Engineer: The target is an integrase from Enterobacterales: MKKTPLRSTGQTINLAELIDDMPEEVLITLHNLIVNRLNMLQRQRTRQSMEDFRPGDVVSFRAEDGQTVTGVLIRLNKKTVTVHTESGARWNVAPQLLTRVKRQLGSETRADNTVEKKLH

The starting nanobody, numbered sequentially along its chain, is: QVQLVESGGGLVQAGGSLRLSCAASGFSNSNYYMYWYRQAPGKEREWVAAIDDSGSSTEYADSVKGRFTISRDNAKNTVYLQMNSLKPEDTAVYYCYVLTEGAYWGQGTQVTVSA

Analyst: Every complex here is a computed model, and every binding outcome is a prediction rather than a measurement.

Engineer: Is it correct that S57R, in CDR2, is predicted to outperform the starting design?

Analyst: No, it comes out on par, so the starting design stays. The binder's Ser57 hydrogen-bonds to the target's Arg90, whereas arginine puts a like charge beside it. That looks unfavorable, and the contacts don't explain why it costs so little.

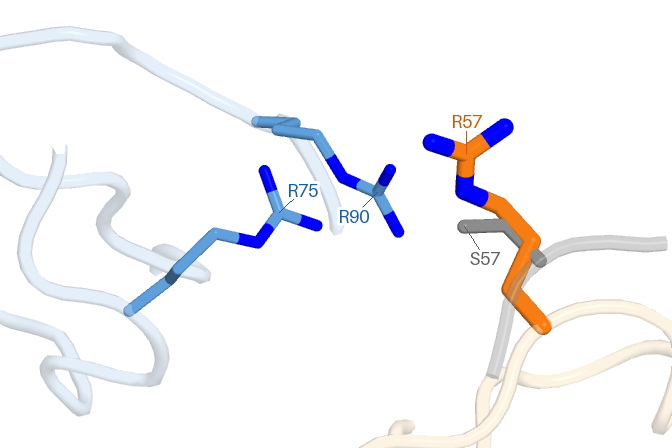
S57R near the target's Arg75 and Arg90, with the old side chain gray, the new one orange and target residues blue. Here and below, any dashes link polar atoms that lie close in one sampled model; a bond that most other predictions lack is treated as absent in the text.

Engineer: Should I expect Y35A/L99R/Y104F, in CDR1 and CDR3, to boost binding?

Analyst: No, expect a decline. The binder's Tyr35 rests on the target's Val72 and Ile74, its Leu99 lies against Gly71, Val72 and Glu86, and its Tyr104 only grazes Glu116. The variant has no reliable pose. Losing hydrophobic cover over Val72 may hurt, but no replacement can be singled out.

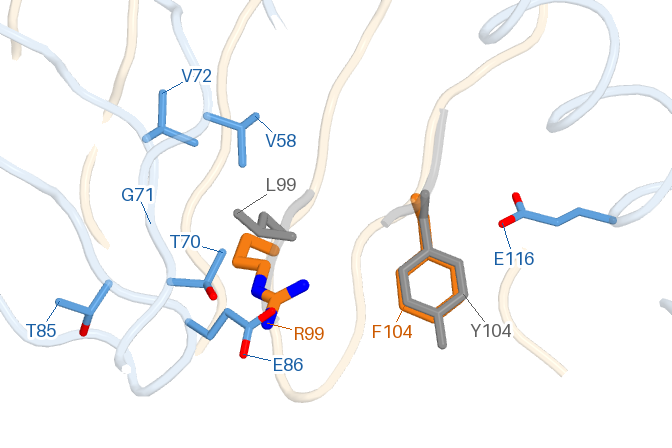
L99R and Y104F laid onto the earlier pose, with target residues including Val72, Glu86 and Glu116.

Engineer: What is the expected affinity change for Y35M/Y104H?

Analyst: A decrease. Methionine is hydrophobic but may not reproduce the flat ring that the binder's Tyr35 sets against the target's Val72 and Ile74. The model cannot place this variant confidently, and His104 could also contribute.

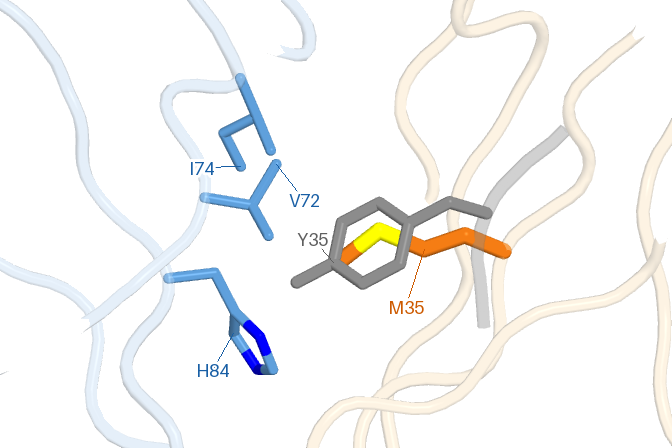
Y35M with the target's Val72, Ile74 and His84.

Engineer: Is A50R/L99Q predicted to beat the starting design?

Analyst: No, it underperforms. The binder's Ala50, in CDR2, just brushes the target's Ile74 and His84, where arginine might be crowded. Glutamine at 99 is also a polar substitute for the leucine covering the target's Val72. With the pose uncertain, both explanations are guesses.

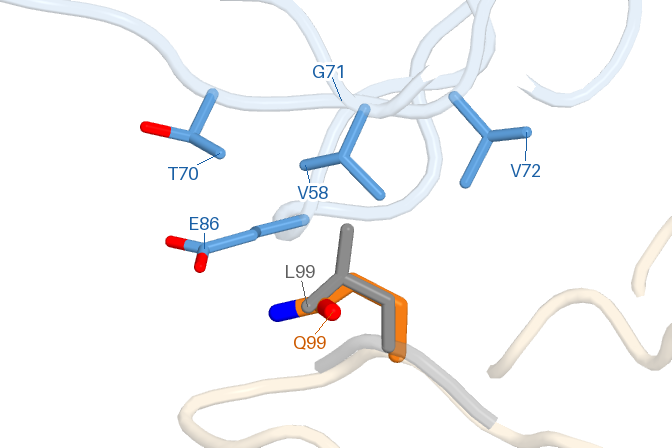
L99Q laid onto the earlier pose, with target residues including Gly71, Val72 and Glu86.

Engineer: Should I expect tighter binding from E101G, in CDR3?

Analyst: Yes, a boost is likely, and this becomes the best design so far. The binder's Glu101 has no lasting contact, while glycine comes lightly against the target's Glu86. Removing a side chain and its negative charge plausibly lets the loop approach that acidic residue.

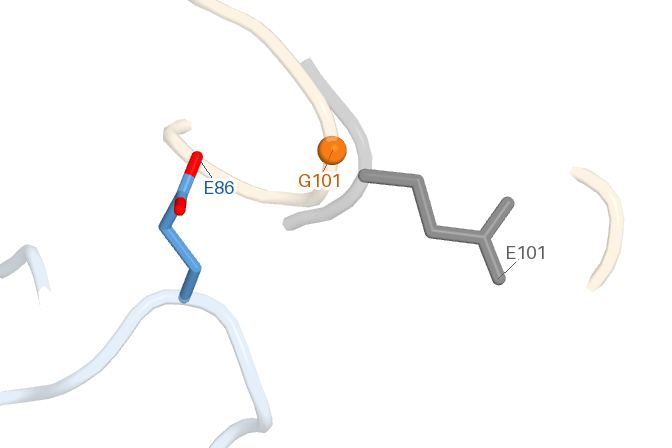
E101G with the target's Glu86.

Engineer: How is affinity expected to change with Y35R/A103R?

Analyst: It drops sharply. The binder loses the Tyr35 ring on the target's Val72, while its Ala103, in CDR3, has no steady contact to lose. A charge against that hydrophobic spot is a plausible problem, but there is no dependable pose, and either arginine could be responsible.

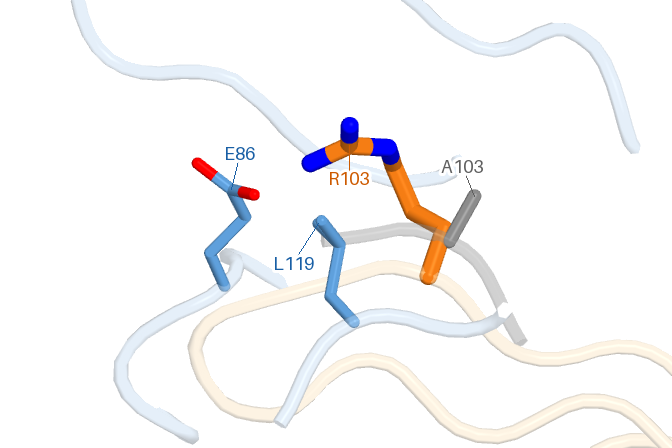
A103R laid onto the earlier pose, with the target's Glu86 and Leu119.

Engineer: Does Y35F/A50Q outperform the best design so far in the predictions?

Analyst: No, it does worse, and its placement is uncertain. Phenylalanine keeps the ring that meets the target's Val72 and drops only the hydroxyl. Either that hydroxyl matters, or glutamine fits poorly beside the target's Ile74 and His84, or both.

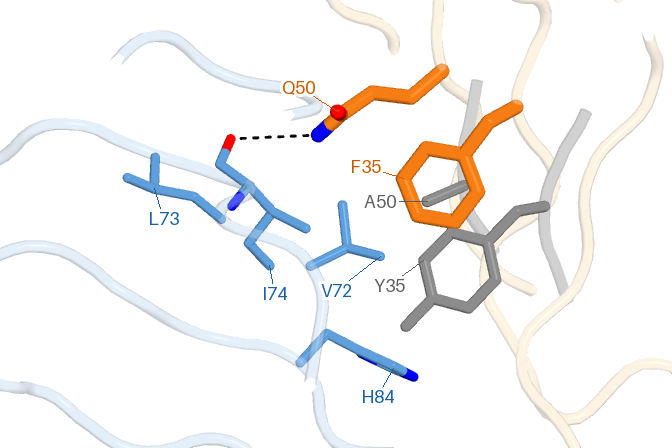
Y35F and A50Q with the target's Val72, Leu73, Ile74 and His84.

Engineer: Should I expect a boost from Y33E/G101P?

Analyst: No, expect a steep decline. The binder's Tyr33, in CDR1, lies against the target's His84 and Gly88, and glutamate trades that broad surface for a charge. Proline may also stiffen CDR3 where Gly101 approaches the target's Glu86. No trustworthy pose emerges to settle it.

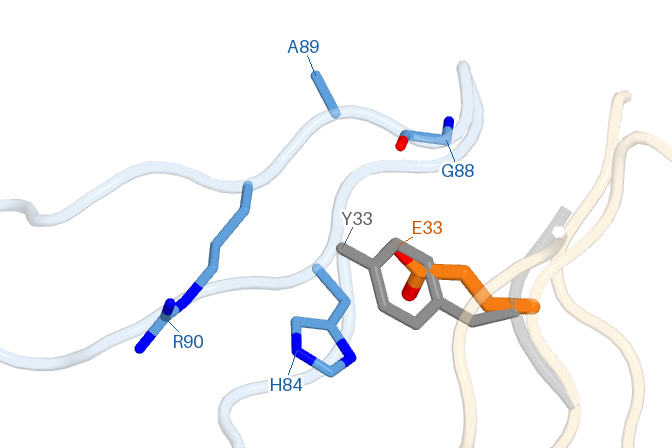
Y33E laid onto the earlier pose, with the target's His84, Gly88, Ala89 and Arg90.

Engineer: What affinity change is expected for D53P/A103E, in CDR2 and CDR3?

Analyst: A large increase, making this the best design so far. Neither original residue holds a steady contact. Now the binder's Pro53 grazes the target's Gly88, and its Glu103 brushes Val58 and Gln104. The pose shifts, and the binder's Trp105 leaves the target's Leu105. Such light contacts don't explain the gain, though proline might steady CDR2 and glutamate might suit the basic target stretch around Lys102 and Arg103.

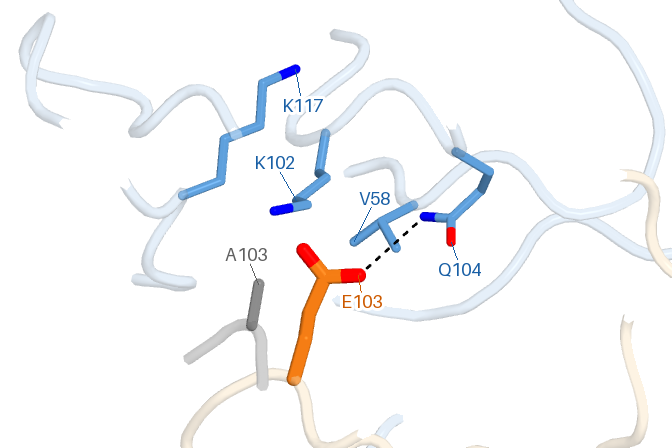
A103E with the target's Val58, Lys102, Gln104 and Lys117.

Engineer: Is it correct that S28P/Y33M/S57Y, in CDR1 and CDR2, is predicted to bind better still?

Analyst: Correct, and all three replacements carry forward. The binder's Met33 keeps the contacts with the target's His84 and Gly88 and adds a backbone-to-backbone hydrogen bond with Glu86. The binder's Ser57 has no steady partner by this step, but tyrosine reaches the target's His84 and Arg90, both good partners for an aromatic ring. Position 28 makes no steady contact either way.

As the pose shifts, the binder's Tyr32 and Pro53 settle against the target's Glu86 and Ser87, while its Tyr35 and Leu99 lose Ile74 and Thr70, respectively. A closer fit around the target's Glu86 loop may explain the gain, but the credit belongs to the set.

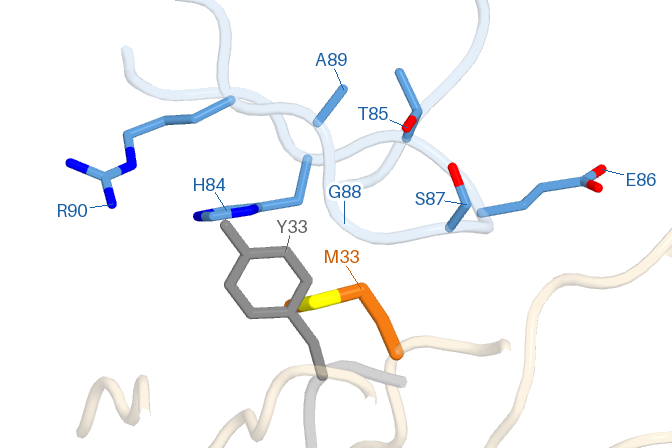
Y33M with the target's stretch from His84 to Arg90.

Engineer: Should I expect E103D to strengthen binding?

Analyst: No, expect little change, so glutamate stays. The binder's Glu103 rests on the target's Val58 and forms a salt bridge with the target's Arg103. The shorter aspartate instead pairs with the target's Lys102 and hydrogen-bonds to Gln104. The binder's framework Gln39 and Arg45 also gain contacts, with the target's Leu105 backbone and Gly106. Either acid seems able to find a basic partner.

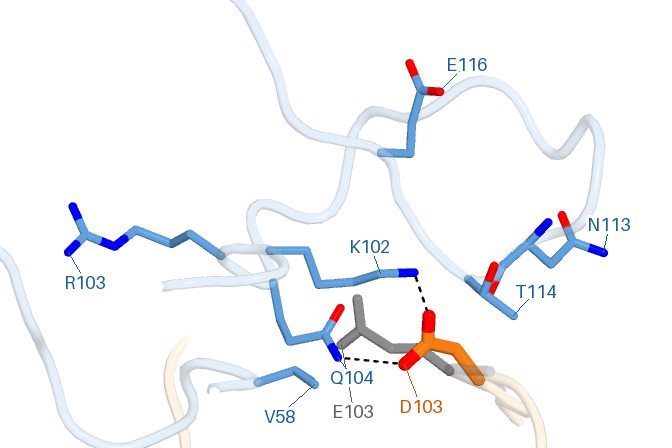
E103D with target residues including Val58, Lys102, Arg103 and Gln104.

Engineer: What is the expected affinity change for A50I/G101F/Y104L?

Analyst: A large decrease. The binder's Ile50 gains fuller contact with the target's Ile74 and His84, but Phe101 loses the backbone hydrogen bond that Gly101 now makes to the target's Glu86. The binder's position 104 has no steady contact before or after. The pose moves, and the binder's Tyr57 leaves the target's Arg90 while gaining a hydrogen bond to His84. The added bulk may dislodge a good fit.

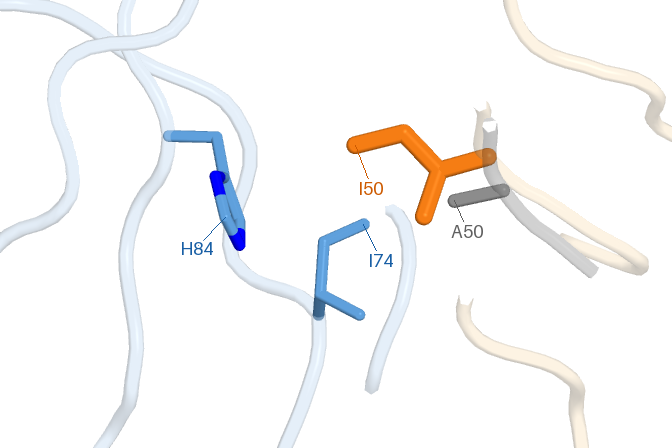
A50I with the target's Ile74 and His84.

Engineer: Is N31D/Y32K, in CDR1, predicted to outperform the best design so far?

Analyst: No, it is on par and isn't kept. The binder's position 31 skims the target's Glu86 and Ser87 either way. Lysine at 32 keeps the tyrosine's contact with Glu86 and adds a salt bridge, with no net benefit.

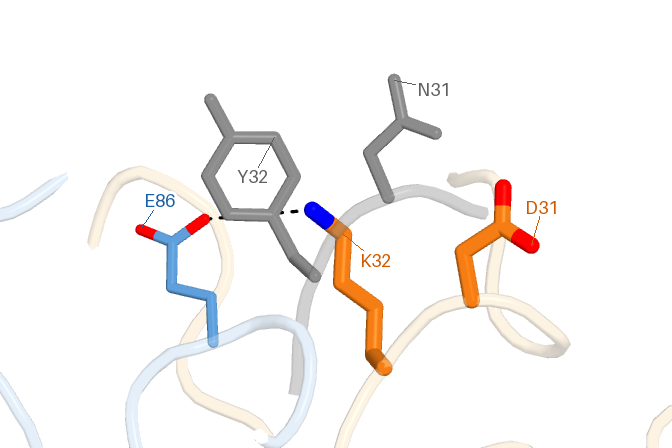
N31D and Y32K with the target's Glu86.

Engineer: Should I expect a boost from Y32R alone?

Analyst: No, expect about the same binding, so tyrosine stays. Arginine also lies against the target's Glu86 and forms a salt bridge, with a shift in pose. Pairing charges means stripping away water, which may cancel the gain with both arginine and lysine.

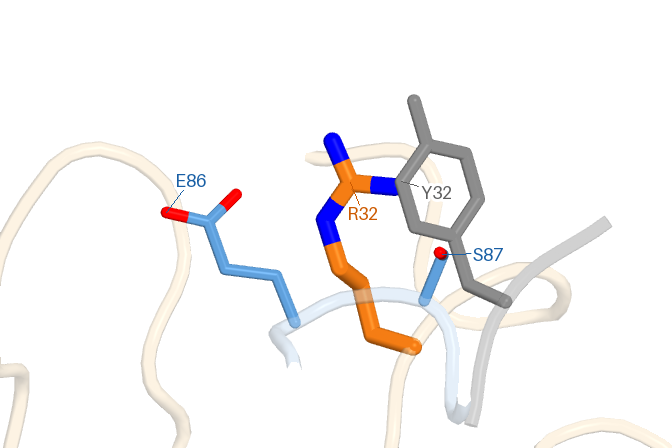
Y32R with the target's Glu86 and Ser87.

Engineer: What happens to predicted affinity with M33Y/Y57Q/Y97Q?

Analyst: It falls steeply. The binder's restored Tyr33 still meets the target's His84 and Gly88, but the backbone bond to Glu86 disappears. Its Gln57 loses His84 and only grazes Arg90, and its Gln97, in CDR3, gives up light contacts with Val58 and Val72. In the shifted pose, the binder's Tyr35 regains the target's Ile74, but Pro53 loses Ser87. This supports the value of Met33 and Tyr57 without isolating either.

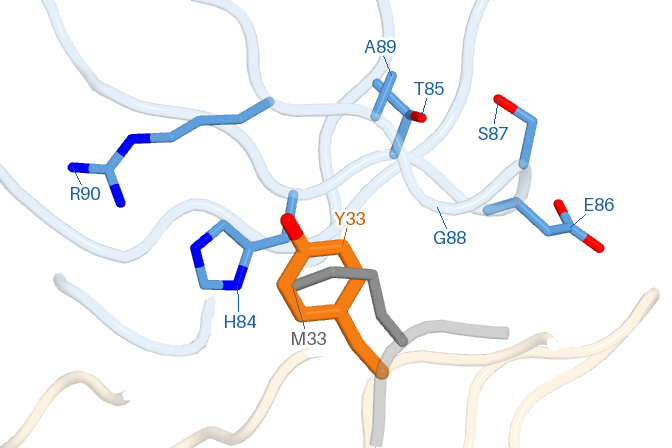
M33Y with the target's stretch from His84 to Arg90.

Engineer: Is P53S/E59Q/E103Y predicted to improve on the best design so far?

Analyst: No, it underperforms badly, with no convincing pose. It replaces the binder's Pro53 against the target's Ser87, Glu59 against Ile74, and Glu103 against Val58 and Arg103. A looser CDR2 and the lost salt bridge are both plausible causes.

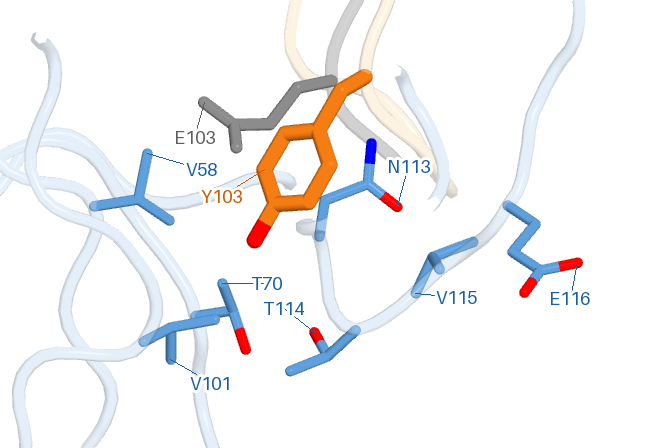
E103Y with target residues including Val58, Thr70, Val101 and Glu116.

Engineer: Should I expect E59I, in CDR2, to boost binding?

Analyst: No, expect no real change, so glutamate stays. Both side chains lean on the target's Ile74, although the pose shifts. The starting design's salt bridge from Glu59 to the target's Arg75 is already absent, so the charge seems dispensable.

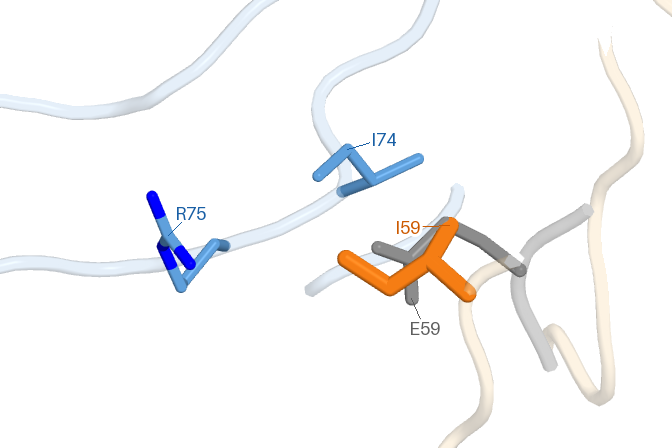
E59I with the target's Ile74 and Arg75.

Engineer: Which design is best overall, and what does this target want?

Analyst: The one carrying S28P/Y33M/D53P/S57Y/E101G/A103E. It is predicted to bind far better than the start, with moderate confidence in its interface: QVQLVESGGGLVQAGGSLRLSCAASGFPNSNYMMYWYRQAPGKEREWVAAIDPSGSYTEYADSVKGRFTISRDNAKNTVYLQMNSLKPEDTAVYYCYVLTGGEYWGQGTQVTVSA

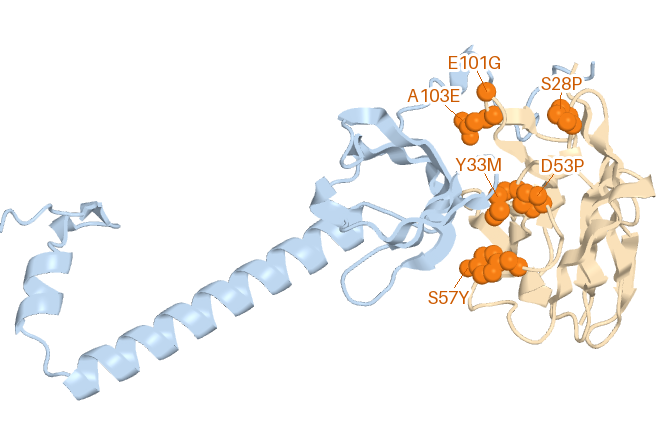
The final complex, with the target pale blue, the binder pale orange and the side chains that differ from the start as orange spheres.

Analyst: The predictions favor hydrophobic cover on the target's strands, with the binder's Tyr35 and Leu99 over Val72. Its framework residues, never varied, also contribute contacts: Tyr37 with the target's Gly56, Trp47 with Pro55, Gly56 and Ile74, Glu44 with Arg54, and Trp105 with Arg110.

Around the target's His84 to Arg90, they favor a close fit: the binder's Met33 and Gly101 making backbone hydrogen bonds to Glu86, Pro53 against Ser87, and aromatic Tyr57 against His84 and Arg90. The binder's position 103 suits either acid, facing the target's Lys102 or Arg103. Binder positions 32 and 59 are tolerant, and an extra salt bridge from 32 brings no predicted gain.

The predictions argue against replacing the binder's Tyr35 or Leu99, enlarging Ala50 or Gly101, putting an acid at 33, or removing the acid at 103. Those warnings all come from combined replacements, so the blame at any single position remains uncertain.